# Side-chain swaps in a minibinder against a tick TIL domain protein

The target was a TIL domain containing protein from hard ticks (Ixodidae), possibly one domain of it: MWTMRCEQCALVLLMIFAAPGAQYVEYRLQCDSNEVRVWSYLPRLDRFCKPWLTLGTELFMYRWCLCKEGYVRNAWGDCISIRECMSCANERHADFNACSTACPLVCGKPEPQSCTRQCEAGCACAPGYILDPWGKMPCIPAATCPPKCPRYSSFQLCTSNCEPKCNGPLENICVMTCDNGACVCWPGFYTVFSNGKKHCVPPNQCPRMQ

The starting design was a 69-residue minibinder: RRKVIIMTRELFKEFMDELYDKFNMGFVFAVEKVGDKIKVEIDYESDLASEEEFDEFIEDAEEYVEENK

The predicted pose of the binder on its target:
Amino acid sequence: MWTMRCEQCALVLLMIFAAPGAQYVEYRLQCDSNEVRVWSYLPRLDRFCKPWLTLGTELFMYRWCLCKEGYVRNAWGDCISIRECMSCANERHADFNACSTACPLVCGKPEPQSCTRQCEAGCACAPGYILDPWGKMPCIPAATCPPKCPRYSSFQLCTSNCEPKCNGPLENICVMTCDNGACVCWPGFYTVFSNGKKHCVPPNQCPRMQ
Amino acid sequence: RRKVIIMTRELFKEFMDELYDKFNMGFVFAVEKVGDKIKVEIDYESDLASEEEFDEFIEDAEEYVEENK
Repeated sequence: MWTMRCEQCALVLLMIFAAPGAQYVEYRLQCDSNEVRVWSYLPRLDRFCKPWLTLGTELFMYRWCLCKEGYVRNAWGDCISIRECMSCANERHADFNACSTACPLVCGKPEPQSCTRQCEAGCACAPGYILDPWGKMPCIPAATCPPKCPRYSSFQLCTSNCEPKCNGPLENICVMTCDNGACVCWPGFYTVFSNGKKHCVPPNQCPRMQ
Repeated sequence: RRKVIIMTRELFKEFMDELYDKFNMGFVFAVEKVGDKIKVEIDYESDLASEEEFDEFIEDAEEYVEENK
């Protein structure tokens, strides 16, 4: 008995997510303009411009939308044209990003306090790399020269929404996000915002609610 | 035109980092996890890389894997 429409959408999703040995990844129901829909009953791995610069969370993500012909995924998992991929071919430790930050992290410098939301298209340091204005290469491993973090914090490539916050709500579900990184408070310290600036305090120094 | 190499992900990163400057990087990659290793399928755009450069890259990669087994 197999004549199905809306209830088949739910059944198809359940069957698709039951693939043995594969990491389950729920994906968008609509593909972007540079993607095509996977029509098999199992999601697929995609092709990459620079897989050696791509984090495993993107590299091994099973997807219902694949880059269309002439496109590959960049280090952030976005579909870029092969021409865009090759435009950064000589940029060591960088990949093409159509919408990167206008305020990238810089080796040994503080995190930017504020930045415009304007996208910058071009070659950006891949995840795990940082700009080096003093070196021969524009992008170096962030571990060798992390940004200057505020007191009681260290640079982390992957951050969590469950980071303790002064007087903040408890999160029921923790999501790990890995991108270009951020300064994260040490274990036992709490995040507090003052004048739009993030910093870390021990628990007994959390401000009282006003 | 397509070639497949199996290695650890760590070794692949080291190989690409060490030999990056030797090639113009006109290659594209498909990667699949196979146990503790990765299966790397490599192809090239003929306008950006020659078959000879591609064959040399593959030979260097295979040699690198054998030497670091």

Every structure and outcome described here was computed, and none was measured.

In the starting model, the binder's first helix gathered around target Trp52 and reached target Arg92. Its second strand lay along target Leu45, Arg47, Pro51, Leu59 and Phe60, with a backbone hydrogen bond joining binder Phe29 to target Phe48. A binder loop rested against target Ile82 and Met86.

## Trial 1

The swap p.Asp17Glu was predicted to improve binding. Binder Asp17, in the first helix, had offered only a backbone hydrogen bond to target Arg92. Glutamate kept it and added a salt bridge to that arginine and a hydrogen bond to target His93, probably through its longer reach. Binder Tyr20 also gained contacts with target Asn90 and Glu91. The swap was carried forward.

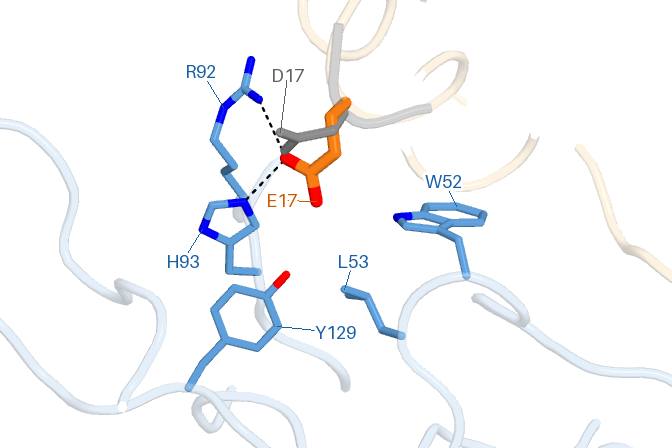
The swap p.Asp17Glu, old side chain gray and new orange, with target residues including Arg92 and His93 in blue. These views use one predicted model apiece and draw its polar contacts as dashes; the text follows the consensus of the predictions, so the two can differ.

## Trial 2

Together, p.Phe12His, p.Tyr20Asn and p.Gly26Trp greatly underperformed the best design so far in silico. Binder Tyr20 had lain against target Trp52 and the Ala89 to Arg92 loop, and hydrogen-bonded to target Lys50; asparagine only grazed that loop. Binder His12 still met target Pro51 and Trp52, while binder Trp26 added little. Losing the tyrosine ring was a plausible cause, though not isolated.

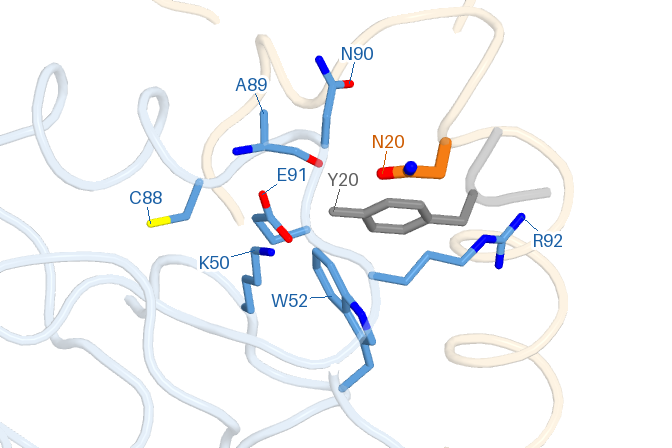
The swap p.Tyr20Asn near target Lys50, Trp52, Ala89 and Arg92.

## Trial 3

With p.Glu17Gln, p.Tyr20Arg and p.Leu48Ile, the design was far less likely to bind, by the model. It could not be placed reliably, leaving its contacts unknown. Removing the binder's acid and adding a positive charge near target Arg92 may both have been unfavorable.

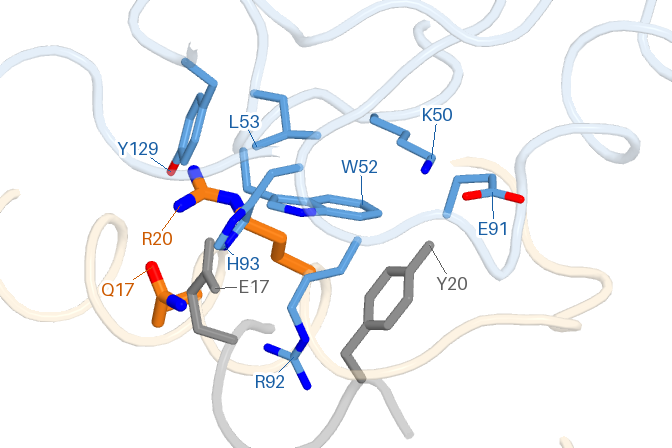
The swaps p.Tyr20Arg and p.Glu17Gln, overlaid on the earlier pose, near target Trp52 and Arg92.

## Trial 4

Combining p.Met16Tyr, p.Phe29Pro and p.Asp43Ala was predicted to destabilize the complex severely. No dependable arrangement emerged. Binder Met16 and Phe29 had both touched target Trp52, whereas binder Asp43 had no lasting partner. Proline lacks an amide hydrogen and suits strands poorly, so it may have disrupted the backbone pairing with target Phe48.

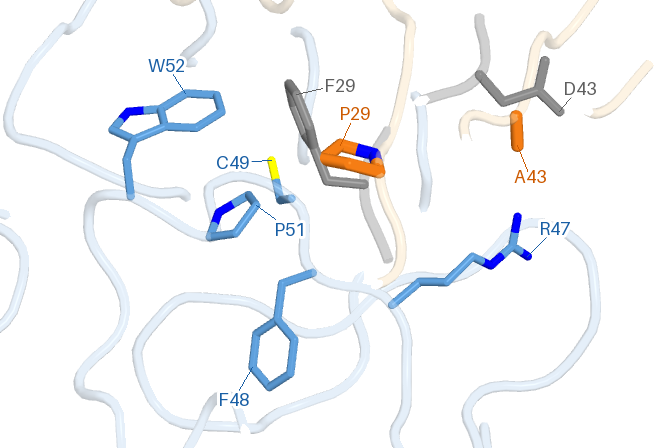
The swaps p.Phe29Pro and p.Asp43Ala with target Arg47, Phe48, Pro51 and Trp52.

## Trial 5

Alone, p.Arg9Ala was expected to hurt greatly. From the first helix, binder Arg9 had hydrogen-bonded to the backbone of target Thr54 and leaned on target Phe60. Alanine did neither, and binder Glu17 lost its bond to target His93. Arginine's long stem and polar tip apparently helped seat the helix.

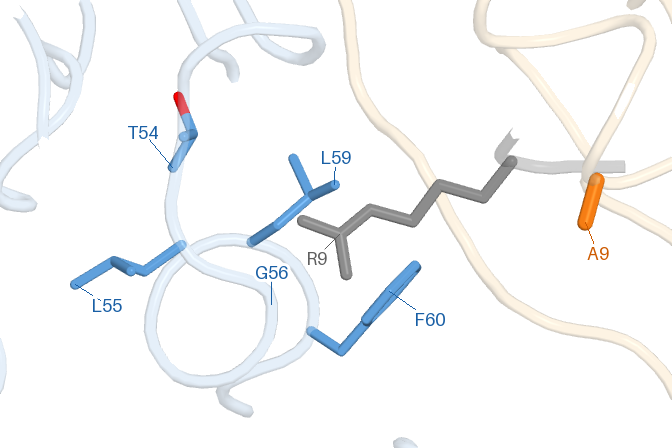
The swap p.Arg9Ala beside target Thr54 and Phe60.

## Trial 6

The set p.Phe12Met, p.Glu17Asn and p.Lys33Ile was predicted to impair binding sharply. The model found no convincing placement. The replaced side chains had engaged target Trp52, Arg92 and Phe60, respectively, so several parts of the interface may have weakened at once.

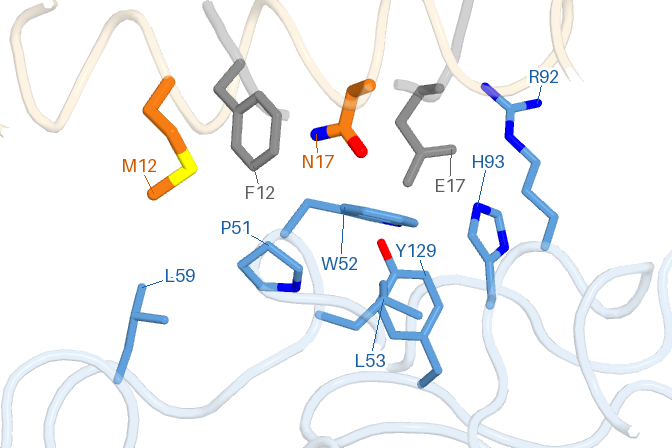
The swaps p.Glu17Asn and p.Phe12Met near target Pro51, Trp52 and Arg92.

## Trial 7

A variant with p.Phe23Ser, p.Ala30Gln and p.Glu45Ile far outperformed the best design so far in silico. Binder Gln30 reached from the second strand to target Leu45, where alanine had only skimmed neighboring residues. Binder Ile45 kept the loop's contact with target Ile82, plausibly a better hydrophobic match than glutamate. Binder position 23 remained marginal.

Elsewhere, binder Glu17 gained a hydrogen bond to target Tyr129, while it and binder Tyr20 gave up contacts around target Arg92. No swap could be credited alone, and all three were carried forward.

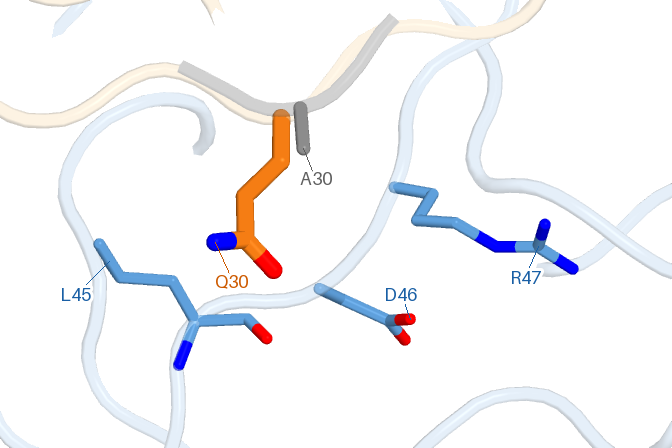
The swap p.Ala30Gln beside target Leu45, Asp46 and Arg47.

## Trial 8

Introducing p.Gln30Gly, p.Glu32Gln and p.Lys33His made binding much less likely, by the model. Binder Gln30 and Glu32 had covered target Leu45, and binder Lys33 had rested on target Phe60. The variant's position was too uncertain to assign contacts, but glycine removed a side chain and may have loosened the strand.

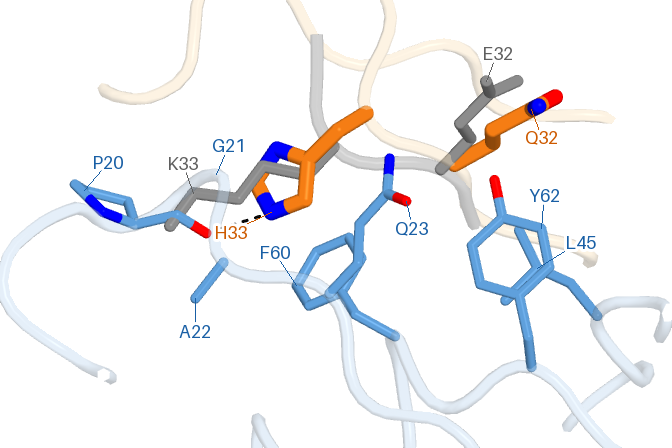
The swaps p.Lys33His and p.Glu32Gln with target Leu45, Phe60 and Tyr62.

## Trial 9

The swap p.Asp21Asn was predicted to impair binding. Binder Asp21, in the first helix, had formed a salt bridge with target Arg92, which the neutral amide hardly reached. Binder Glu17 took up a bridge to that arginine, but binder Arg9 lost its contacts. Since the two side chains are similar in size, the missing charge probably mattered.

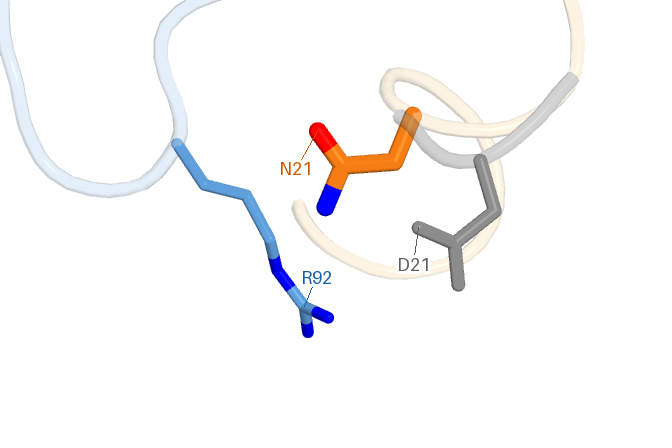
The swap p.Asp21Asn near target Arg92, with the old binder overlaid on the new pose.

## Trial 10

Jointly, p.Val28Phe, p.Val31Arg and p.Glu32Lys were expected to hurt badly. No trustworthy complex resulted. Binder Val31 had nestled among target Pro51, Leu59 and Phe60, a hydrophobic patch likely to resist arginine. Binder Phe28 might also have crowded target Arg47 and Val72, where valine had fitted.

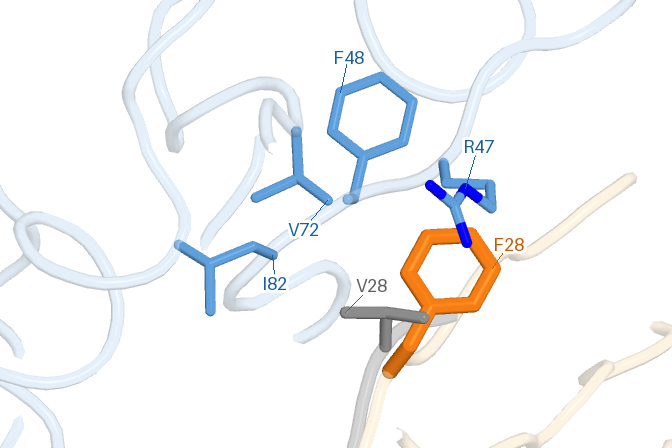
The swap p.Val28Phe, overlaid on the earlier pose, near target Arg47 and Val72.

## Trial 11

With p.Ser23Tyr, predicted binding was essentially unchanged. Binder Ser23 had only brushed target Asn90, and tyrosine found no consistent partner, suggesting a tolerant loop position. Serine stayed.

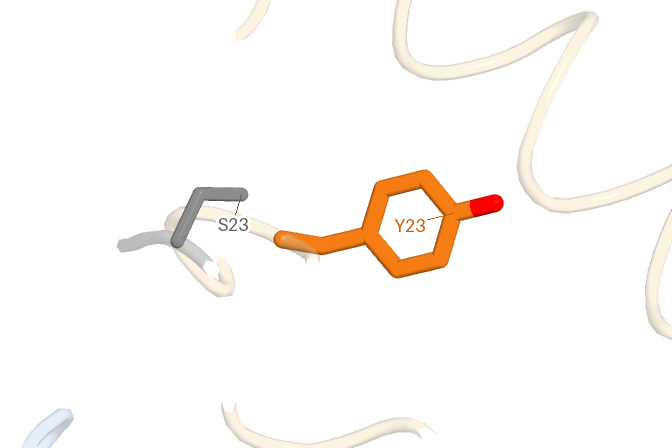
The swap p.Ser23Tyr, with no target residue close enough to draw.

## Trial 12

The combination of p.Arg9Ala, p.Gln30Glu and p.Glu32Gln underperformed heavily in silico. Both altered strand residues still touched target Leu45, and binder Gln32 added a hydrogen bond to target Tyr62. However, the binder arginine's contacts with target Thr54 and Phe60 disappeared again. Given trial 5, that loss could have sufficed.

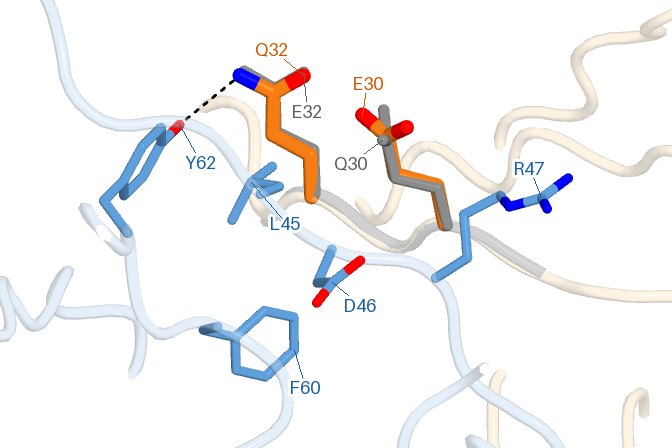
The swaps p.Glu32Gln and p.Gln30Glu near target Leu45 and Tyr62.

## Trial 13

Together, p.Met25Phe, p.Gln30Glu and p.Ile45Glu were predicted to destabilize the complex greatly. Local contacts persisted, and binder Glu45 even gained a salt bridge with target Arg47. Farther away, binder Arg9 disengaged and binder Lys13 lost its hydrogen bond to the backbone of target Trp52. Contacts at the swapped positions did not explain the result.

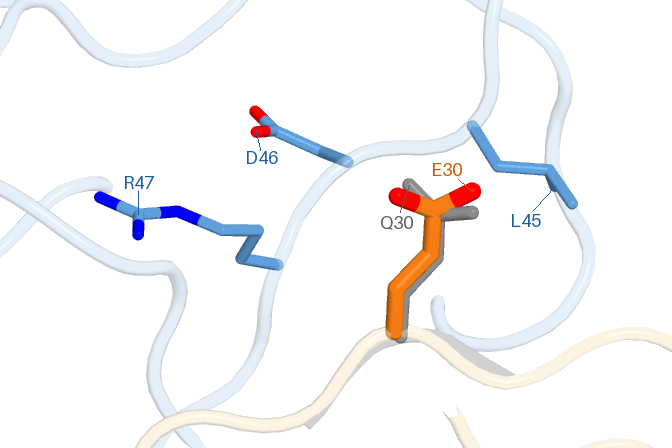
The swap p.Gln30Glu beside target Leu45, Asp46 and Arg47.

## Trial 14

The single swap p.Phe12Val left the design far less likely to bind, by the model. Binder Phe12 had pressed against target Pro51 and Trp52, and valine held neither. Binder Arg9 and Lys13 also lost their hydrogen bonds to the target backbone, suggesting that the ring helped position the surrounding helix.

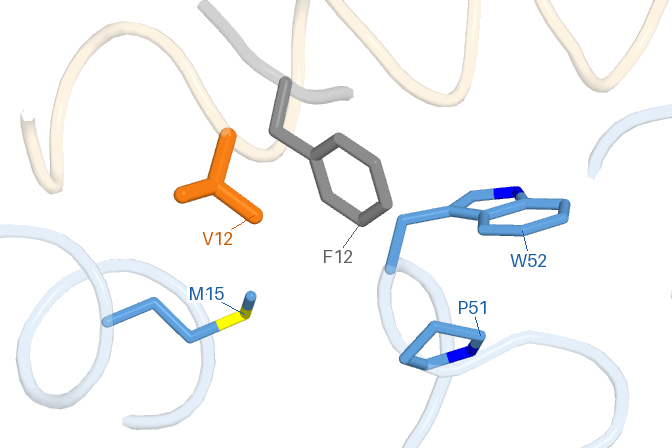
The swap p.Phe12Val near target Pro51 and Trp52.

## Trial 15

The swaps p.Lys13Gln, p.Glu17Lys and p.Gln30Ile were predicted to impair binding severely. Binder Gln13 still touched target Trp52 but lacked lysine's hydrogen bonds to its backbone and to target Tyr129. Binder Lys17 lost glutamate's bonds to target His93 and Tyr129 and brought positive charge near target Arg92. These changes probably outweighed binder Ile30's added contact with target Arg47.

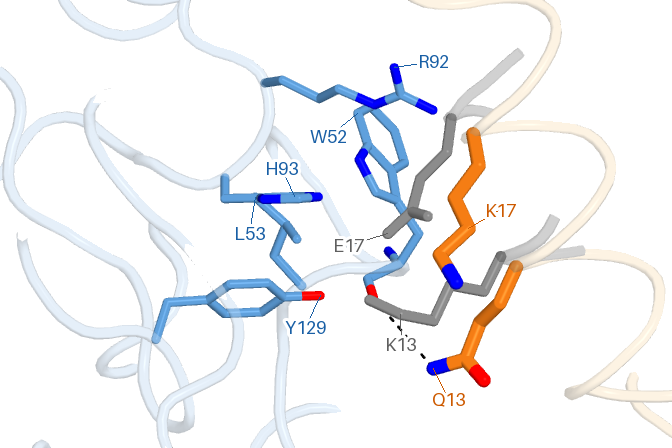
The swaps p.Glu17Lys and p.Lys13Gln with target Trp52, Arg92, His93 and Tyr129.

## The resulting design

The best design overall came from trial 7 and far outperformed the start in silico, with a confidently predicted interface. It carried p.Asp17Glu, p.Phe23Ser, p.Ala30Gln and p.Glu45Ile.

Its sequence was: RRKVIIMTRELFKEFMEELYDKSNMGFVFQVEKVGDKIKVEIDYISDLASEEEFDEFIEDAEEYVEENK

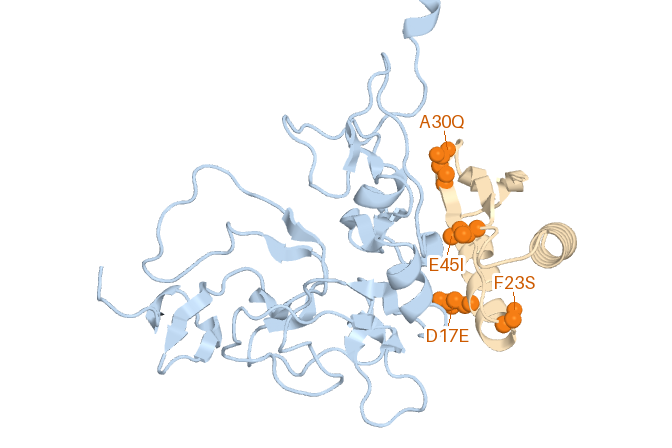
The final complex, target pale blue and binder pale orange, with side chains changed from the start as orange spheres.

The predictions favored surrounding target Trp52 with the binder's large hydrophobic or aromatic Phe12, Met16, Tyr20 and Phe29. Beside them, binder Arg9 and Lys13 supplied long hydrogen-bond donors to the target backbone, while the acidic Glu17 and Asp21 faced target Arg92, His93 and Tyr129. Single swaps supported binder Arg9, Phe12, Glu17 and Asp21 most directly.

On less direct evidence, the model favored an intact binder strand paired with target Phe48, compact hydrophobic residues at binder positions 28 and 31, a side chain at 30 long enough to reach target Leu45, and isoleucine at binder position 45. Binder position 23 appeared permissive. The predictions argued against shrinking the helix's anchoring side chains, neutralizing or reversing its charge near target Arg92, or putting proline, glycine or buried charge into the contacting strand.